# Substitutions in a nanobody against a plant C2 domain protein

The target is a C2 domain-containing protein from flowering plants (Mesangiospermae), possibly just one domain of it.

Target sequence: MGKGILEVKLVDAKGLLNTEAIVSGLVSGKMDPYVVIQYRNQEKTSSVARGQGTNPTWNETFKFLVQYSGDNSQHKLILRIMDQDTFTADDFVGQATINVADVILLGMENGKGELHTCKHRVVLADQTYCGEIRVGVTFTPKVDEDTSEELGGWRDSFHY

Starting binder, a 123-residue nanobody: QVQLQESGGGLVQAGSSLRLACAATGSVDNIYAMGWYRQAPGKQRGMVAIILSSGIINYADSVKGRFTISRDNAKNTVYLQMNSLKPEDTATYYCHAVILYEEDGVLFPSDYWGQGTQVTVSS

The two are predicted to dock like this:
């Protein structure tokens, strides 16, 4: 089984629409978006892009541990875009899904896999495409079977 | 280029009715939502009524039962029928629209505001 680090760069989004906020009378310029990134059983949350509305910028990097088992259907990044609300539960804005199985396999074979920063379509709760999110992905495999000791510095930095 | 033109404001006595209209012109092929907001001097702009392209409508609690929003899709125009007006309804009323633009199969929203129309309700 292959092991390594999946690095996700969350850059920005464009054209986000919080349909729940519009119905309640909130204008789009008051959205405070953040992103919850999920890879299998790991979850990381971005900062809140306060007051940035429909076109937020984060420029944040997240690292995920990968243990590749050969089941390609298990290697997806799910990005849930949320709007922070002070008085009620945060609203779901939209979702992007990125298949990372190929970038992991390429990295196992060649020592590095990369999905360059590009636009991914945001899907709303009603299944329409509204908005885009820019994400880059890099996979770096571990080079030897006793990698737990050589990963020590990276493992110690994963206090999530 | 989108323009929102409000009309129908004025000075009336308490208990009277007024009907506001907002016509949207320009690149208005895909209007997601239109509505009315109001702002009295020294107060923040607040929602009055909103109608979505789906037909979903929402009102501020202070106007429920007195105000009715409606839409004429052929004219890209929304109306606000204001009955049983009170001095507390005195404000500048602004039309607001959210319009969706398509680029490469993906929708992108833009917000637009009218210049406002004055409603003054005397006791």
């Amino acid at each position: 089984m292959g092991k390594g680090i999946l690095e996700v760069k969350l850059v920005d989004a464009k054209g986000l629409l919080n349909t729940e906020a519009i119905v309640s009378g909130l204008v789009s310029g008051k959205m405070d978006p953040y992103v919850v990134i999920q890879y299998r059983n790991q979850e990381k949350t971005s900062s809140v892009a306060r007051g940035q509305g429909t076109n937020p910028t984060w420029n944040e990097t997240f690292k995920f541990l990968v243990q590749y088992s050969g089941d390609n259907s298990q290697h997806k990044l799910i990005l849930r875009i949320m709007d922070q609300d002070t008085f009620t539960a945060d609203d779901f804005v939209g979702q992007a899904t990125i298949n990372v199985a190929d970038v992991i396999l390429l990295g196992m074979e060649n020592g590095k896999g990369e999905l360059h920063t590009c636009k991914h379509r945001v899907v709303l709760a009603d299944q329409t495409y509204c908005g885009e999110i820019r994400v880059g992905v890099t996979f770096t495999p571990k080079v030897d079977e006793d990698t737990s000791e050589e990963l020590g510095g990276w493992r110690d930095s994963f206090h999530y | 280029q989108v323009q929102l033109q409000e009309s129908g404001g004025g000075l009336v006595q308490a208990g009277s009715s007024l009907r506001l209209a907002c016509a949207a012109t320009g690149s208005v092929d895909n209007i997601y939502a239109m509505g009315w907001y109001r702002q009295a001097p020294g107060k923040q702009r607040g929602m009055v009524a909103i109608i979505l392209s789906s037909g979903i409508i929402n009102y501020a609690d202070s106007v429920k039962g007195r105000f009715t929003i409606s839409r004429d899709n052929a004219k890209n125009t929304v109306y606000l029928q204001m009955n049983s007006l009170k001095p507390e309804d005195t404000a500048t009323y602004y039309c607001h629209a959210v319009i969706l633009y398509e680029e490469d199969g993906v929708l992108f929203p833009s917000d637009y505001w009218g210049q406002g129309t004055q409603v003054t309700v005397s006791s």

The site includes a partly helical, largely nonpolar stretch of the target from L17 to S28, which also carries the acidic E20. Beside it lie target K14 and G15 and a strand-and-loop region from R121 to E132. The nanobody's framework and its CDR1 and CDR2 loops initially face the first stretch, while CDR3 spans both regions.

All structures and outcomes here come from computation, and none is measured in a laboratory. Numbering is sequential along each chain rather than by an antibody scheme. Each design is made from, and compared with, the best so far, called the reference.

## 1. A33R

Q: How does A33R in CDR1 perform against the reference?

A: It probably underperforms by a wide margin. The alanine only grazes target I22, and the arginine only grazes L17. The binder shifts, its Y32 trading target T19 and I22 for L124 and T128, and its L52 leaving target V23. The long side chain may not fit the original pose.

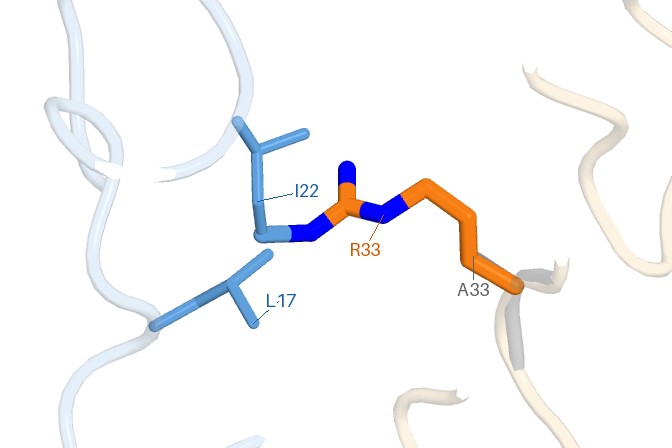
A33R near target L17 and I22, with the old binder laid onto the new pose, the old side chain gray, the new orange and target residues blue. Throughout, dashed lines are the polar contacts of just the one model drawn; the text goes by what most predictions agree on, which may be fewer bonds.

## 2. F108P

Q: Is F108P in CDR3 favorable for binding?

A: No, it is predicted to be unfavorable. The phenylalanine lies against target K14, G15 and E132, whereas proline keeps only G15. The pose moves, and binder L107 loses its backbone hydrogen bond to target G131. Proline plausibly both covers less surface and constrains the neighboring backbone.

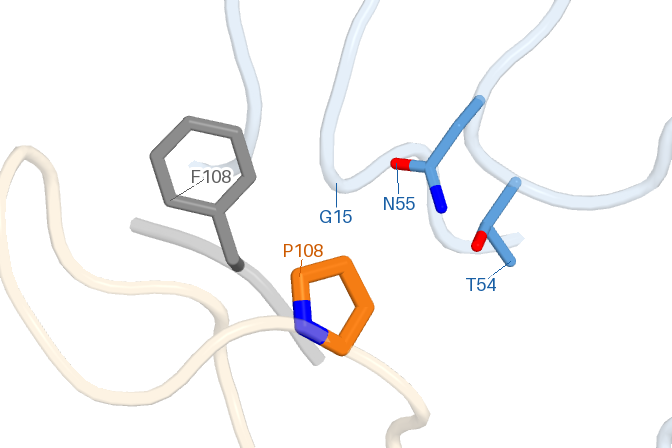
F108P with target G15, T54 and N55, the old binder laid onto the new pose.

## 3. Y32L

Q: Would Y32L in CDR1 tighten or loosen the grip?

A: Neither, by prediction. Leucine keeps the tyrosine's contact with target L17 but gives up T19 and I22. New CDR3 contacts with target Y129 and G131 may compensate. The reference keeps its tyrosine.

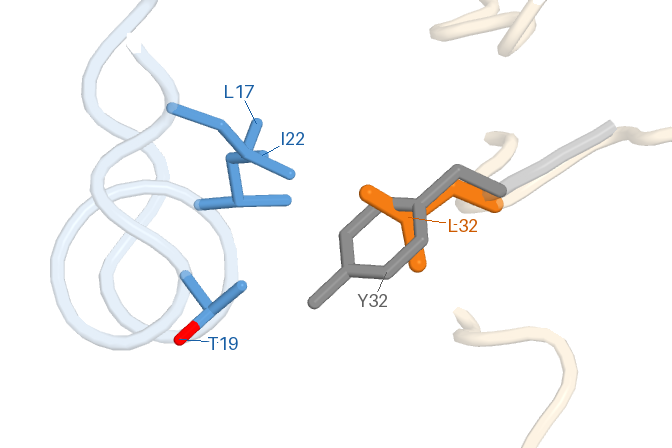
Y32L with target L17, T19 and I22.

## 4. V98D

Q: Does V98D in CDR3 make a better or a worse binder?

A: A far worse one is predicted. The valine rests against target I22, but the aspartate design cannot be placed reliably on the target, so its contacts are unknown. The cost of burying a charge beside a hydrophobic residue is a likely cause.

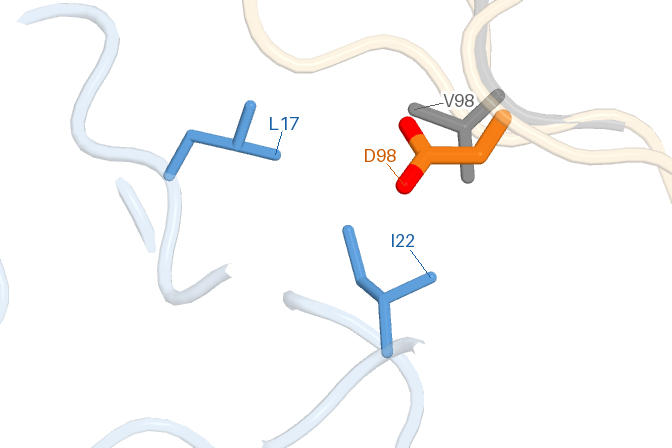
V98D laid onto the earlier pose, with target L17 and I22.

## 5. S53R

Q: How does S53R in CDR2 change affinity?

A: It is expected to raise it. The serine has no lasting target contact, while arginine reaches far enough to hydrogen-bond with target T128. Binder Y32 leaves target I22 but gains L124 and a hydrogen bond to T19, and binder I50 picks up I22. The added polar links may explain the gain. This design becomes the reference.

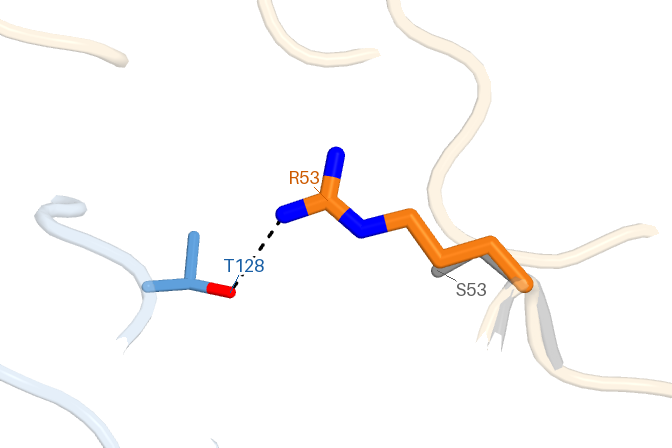
S53R with target T128, the old binder laid onto the new pose.

## 6. L52R, L107Y and P109V

Q: With L52R in CDR2 and L107Y and P109V in CDR3, how does the binder compare?

A: It is modelled to bind far worse, in a shifted pose. Binder R52 exchanges contact with target V23 for a salt bridge to E20. Binder Y107 meets target L17 and C130 but lacks the backbone bond to G131. Binder V109 keeps target L17 while swapping G15 and C130 for T19 and I22. The new salt bridge apparently cannot offset the rearrangement, and no single substitution can be blamed.

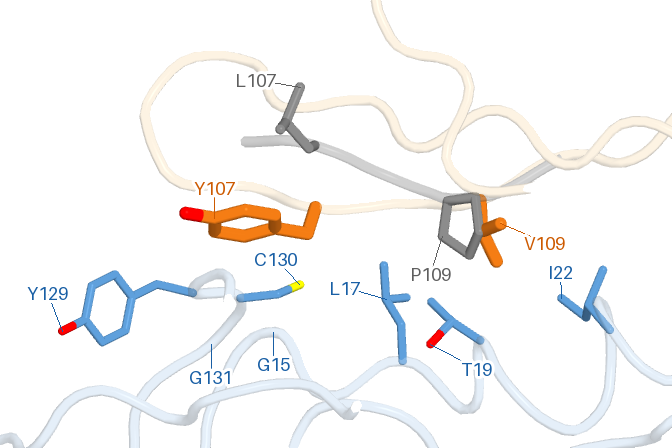
L107Y and P109V with target G15, L17, T19, I22 and Y129 to G131, the old binder laid onto the new pose.

## 7. I56R

Q: How does I56R in CDR2 measure up to the reference?

A: It probably outperforms it. The isoleucine only brushes target V23. Arginine lies against that valine and forms a salt bridge with target E20, so its nonpolar stem and charged tip both seem useful. Some contacts lapse, including binder D111's hydrogen bond to target S28. I56R joins S53R in the reference.

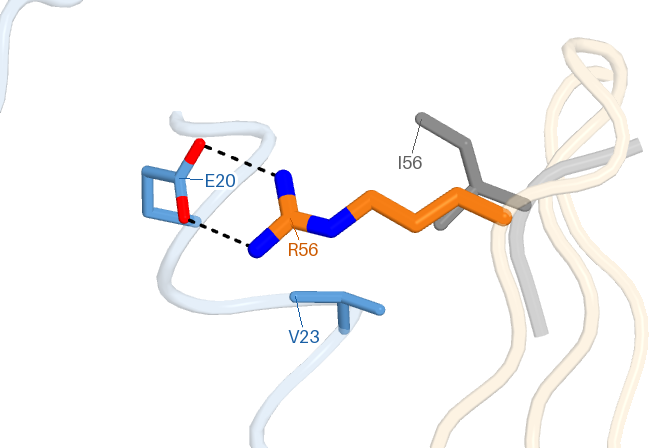
I56R with target E20 and V23.

## 8. V106T, L107Y and D111E

Q: Are V106T, L107Y and D111E, all in CDR3, favorable together?

A: Yes, the prediction is favorable. Binder T106 keeps target G131 and adds R121. Binder Y107 retains the backbone bond to target G131, adds another to Y129 and contacts C130. Where binder D111 skims target V27, the longer E111 hydrogen-bonds to the side chain and backbone of target S28.

Elsewhere, binder R53 gains a salt bridge with target D126, and binder Y37 a hydrogen bond to the backbone of target G25. The credit belongs to the set, and all three substitutions enter the reference.

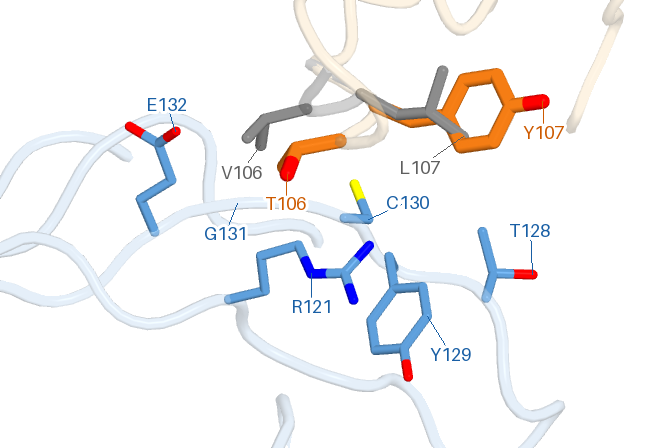
L107Y and V106T with target R121 and T128 to E132.

## 9. N58E

Q: Would N58E in CDR2 tighten or loosen the hold on the target?

A: Loosen it, by prediction. The asparagine hydrogen-bonds to the backbone of target V23. Glutamate still touches V23 but loses the bond, plausibly because its carboxylate cannot donate one. Binder Y37 also parts from target G25.

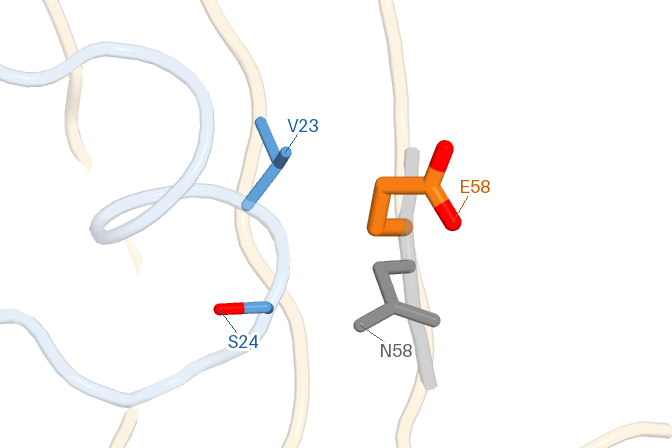
N58E with target V23 and S24.

## 10. I50D, Y107W and F108D

Q: Do I50D in CDR2 and Y107W and F108D in CDR3 make a better or a worse binder?

A: A much worse one, as computed. Neither aspartate holds a steady contact, whereas binder I50 meets target V23 and binder F108 meets target K14, G15 and E132. The tryptophan keeps the backbone bond to target G131 but not to Y129. Replacing hydrophobic surface with charge is a likely cost, though the effects are not separated.

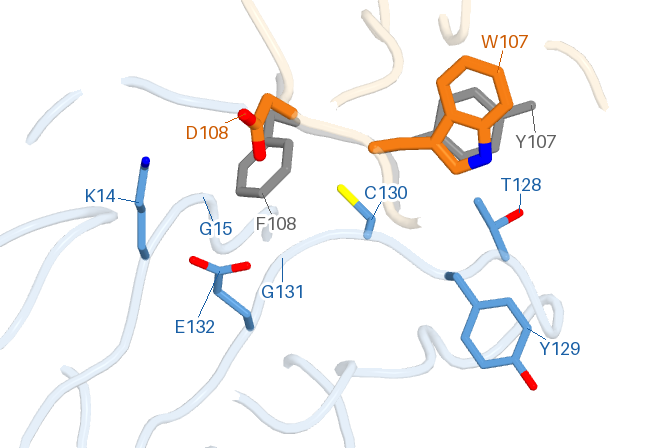
Y107W and F108D with target K14, G15 and T128 to E132.

## 11. L100V, Y107F and E111D

Q: How do L100V, Y107F and E111D in CDR3 change affinity?

A: They lower the predicted affinity. Binder V100 settles against target C130, which the leucine only grazes. However, binder F107 loses target C130 and the backbone bond to Y129, and the shorter D111 no longer hydrogen-bonds to target S28. Either loss could contribute.

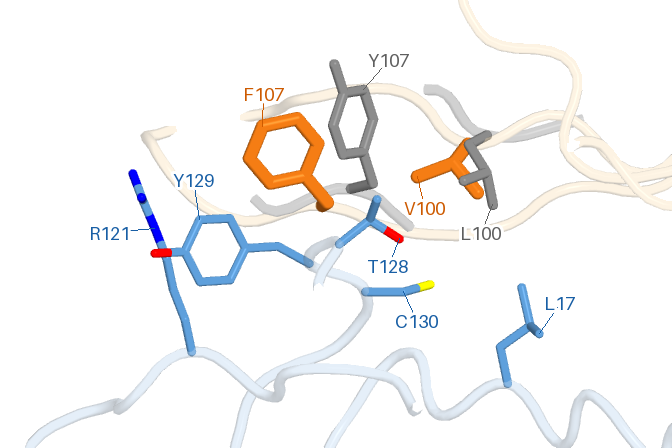
Y107F and L100V with target L17, R121 and T128 to C130.

## 12. N58L

Q: After N58L in CDR2, how does binding compare with the reference?

A: The modelled binding is worse. Leucine is close to asparagine in size and stays against target V23, but cannot hydrogen-bond to its backbone. Binder Y32 and Y37 also lose their bonds to target T19 and G25. Filling the space appears insufficient here.

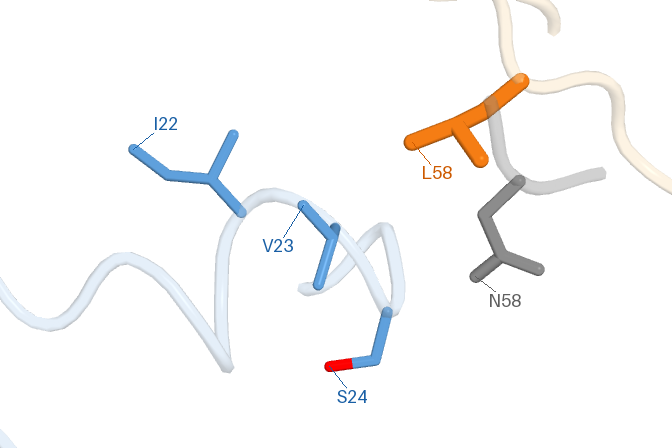
N58L with target I22, V23 and S24.

## 13. Y32Q

Q: How does Y32Q in CDR1 fare against the reference?

A: It probably falls far short. In this reference the tyrosine spans target L17, T19, I22 and L124 and hydrogen-bonds to T19. Glutamine retains only L17, and binder Y37 and Y107 lose their bonds to target G25 and Y129. A flexible polar side chain seems a poor replacement for the broad ring.

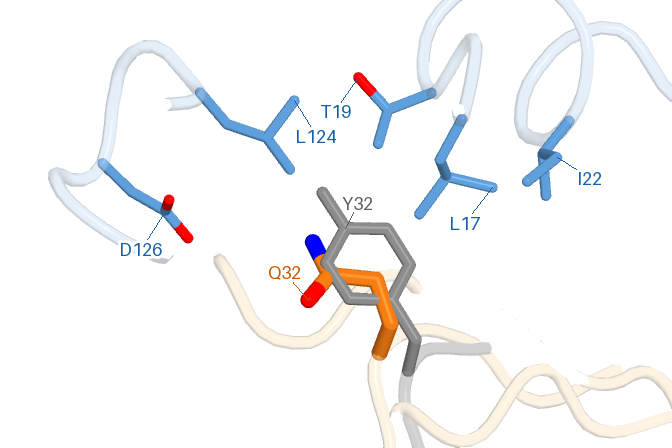
Y32Q with target L17, T19, I22, L124 and D126.

## 14. Y32I

Q: Is Y32I in CDR1 a favorable change?

A: No, it is predicted to be strongly unfavorable. Of the tyrosine's contacts, only a faint touch on target L17 survives, and the bonds to target G25 and Y129 again disappear. Hydrophobicity alone seems insufficient. The tolerance of Y32L in the starting design may reflect leucine's different shape, or the tyrosine's smaller role there.

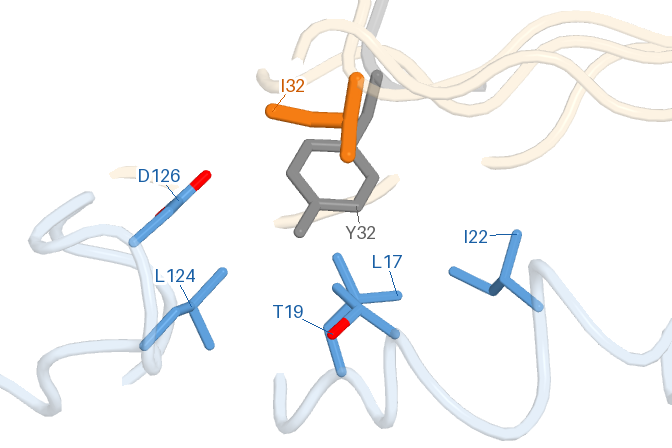
Y32I with target L17, T19, I22, L124 and D126.

## 15. P109F

Q: Would P109F in CDR3 tighten or loosen the grip?

A: Neither is expected. Phenylalanine keeps the proline's contacts with target G15 and L17 and extends to L16, S28 and T54. Meanwhile binder Y37 loses its bond to target G25, which may cancel any benefit of the wider footprint. Proline stays in the reference.

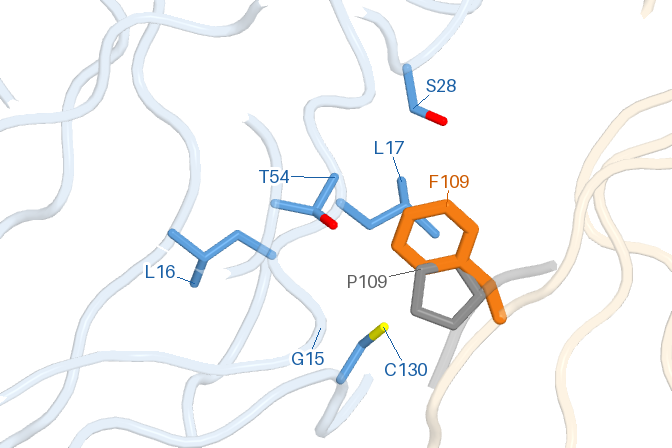
P109F with target G15 to L17, S28, T54 and C130.

## 16. N58Y

Q: Does N58Y in CDR2 give a better or a worse binder?

A: A worse one, by prediction. Tyrosine touches target V23 without the asparagine's bond to its backbone. Binder Y32 switches its hydrogen bond from target T19 to D126, and binder Y37 from target G25 to I22. Tyrosine can donate a hydrogen bond, so the three replacements together suggest that this position needs a donor with the appropriate reach.

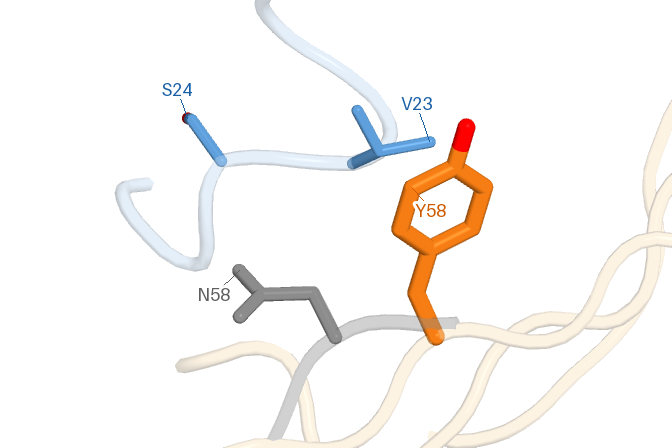
N58Y with target V23 and S24.

## 17. G105E

Q: How does G105E in CDR3 change affinity?

A: The computed affinity is about unchanged. Glycine and glutamate both hydrogen-bond to target R121 through their own backbone, and the acidic side chain adds no salt bridge. That may be why the exchange matters little. The reference keeps glycine.

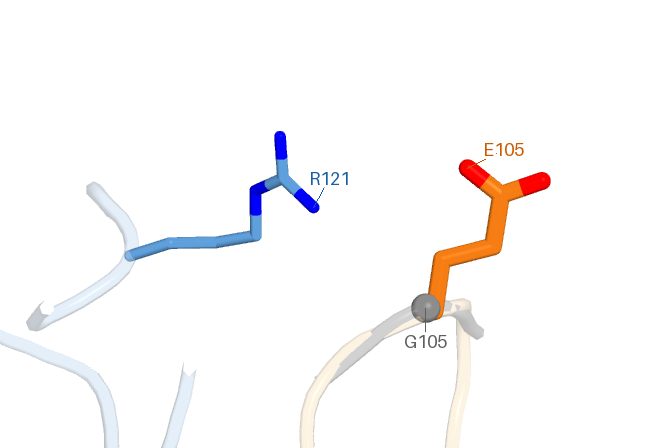
G105E with target R121.

## 18. L52V

Q: Following L52V in CDR2, how does the binder compare with the reference?

A: It is predicted to bind worse. Both side chains lie against target V23, so the local contact does not explain the drop. The effect may be indirect, since binder Y32 loses target L124 and its bond to T19, while binder F108 trades target G15 for G131.

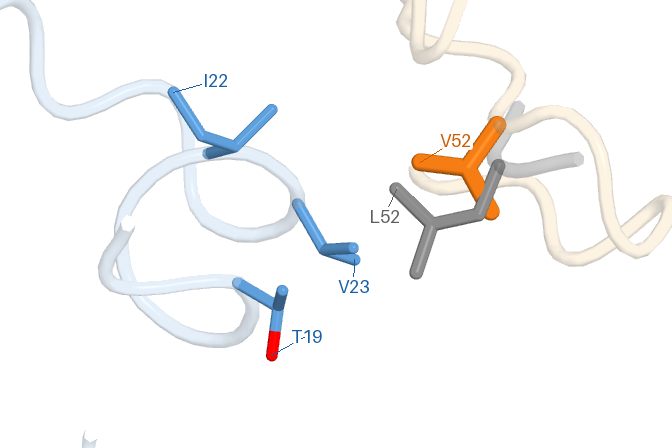
L52V with target T19, I22 and V23.

## The final reference

Design 8 is the best overall, carrying S53R, I56R, V106T, L107Y and D111E. It is predicted to bind far better than the starting nanobody, and its interface is modelled with confidence.

Final sequence: QVQLQESGGGLVQAGSSLRLACAATGSVDNIYAMGWYRQAPGKQRGMVAIILRSGRINYADSVKGRFTISRDNAKNTVYLQMNSLKPEDTATYYCHAVILYEEDGTYFPSEYWGQGTQVTVSS

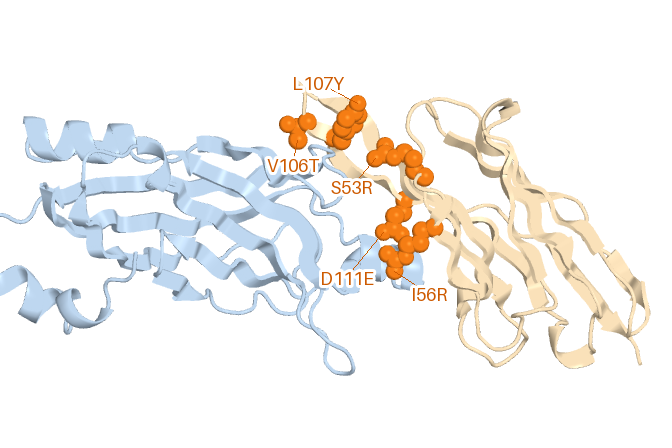
The whole final complex, with the target pale blue, the binder pale orange and side chains that differ from the start as orange spheres.

## What this target wants from a binder

The predictions favor a hydrophobic center with long polar side chains around it. Binder I50, L52 and V98 cover target I22 and V23, while framework Y37 and M47 meet target G25. In the improved interface, the ring of binder Y32 links the helical stretch to target L124. Binder N58, which bonds to the backbone of target V23, beats every replacement tried.

Around this center, arginines are favored at binder positions 53 and 56, the first facing target D126 and T128 and the second E20. In CDR3, the favored arrangement pairs the backbone of position 107 with target Y129 and G131, keeps an aromatic F108 and reaches target S28 with E111. The support for binder T106, Y107 and E111 is as a group. Binder positions 105 and 109 each tolerate a larger residue without gain.

The predictions argue against putting aspartate at hydrophobic contacts, arginine at binder position 33 or proline at 108, and against shortening L52 or replacing Y32 with glutamine or isoleucine. They favor additions that preserve the pose and its hydrogen bonds to the target's backbone.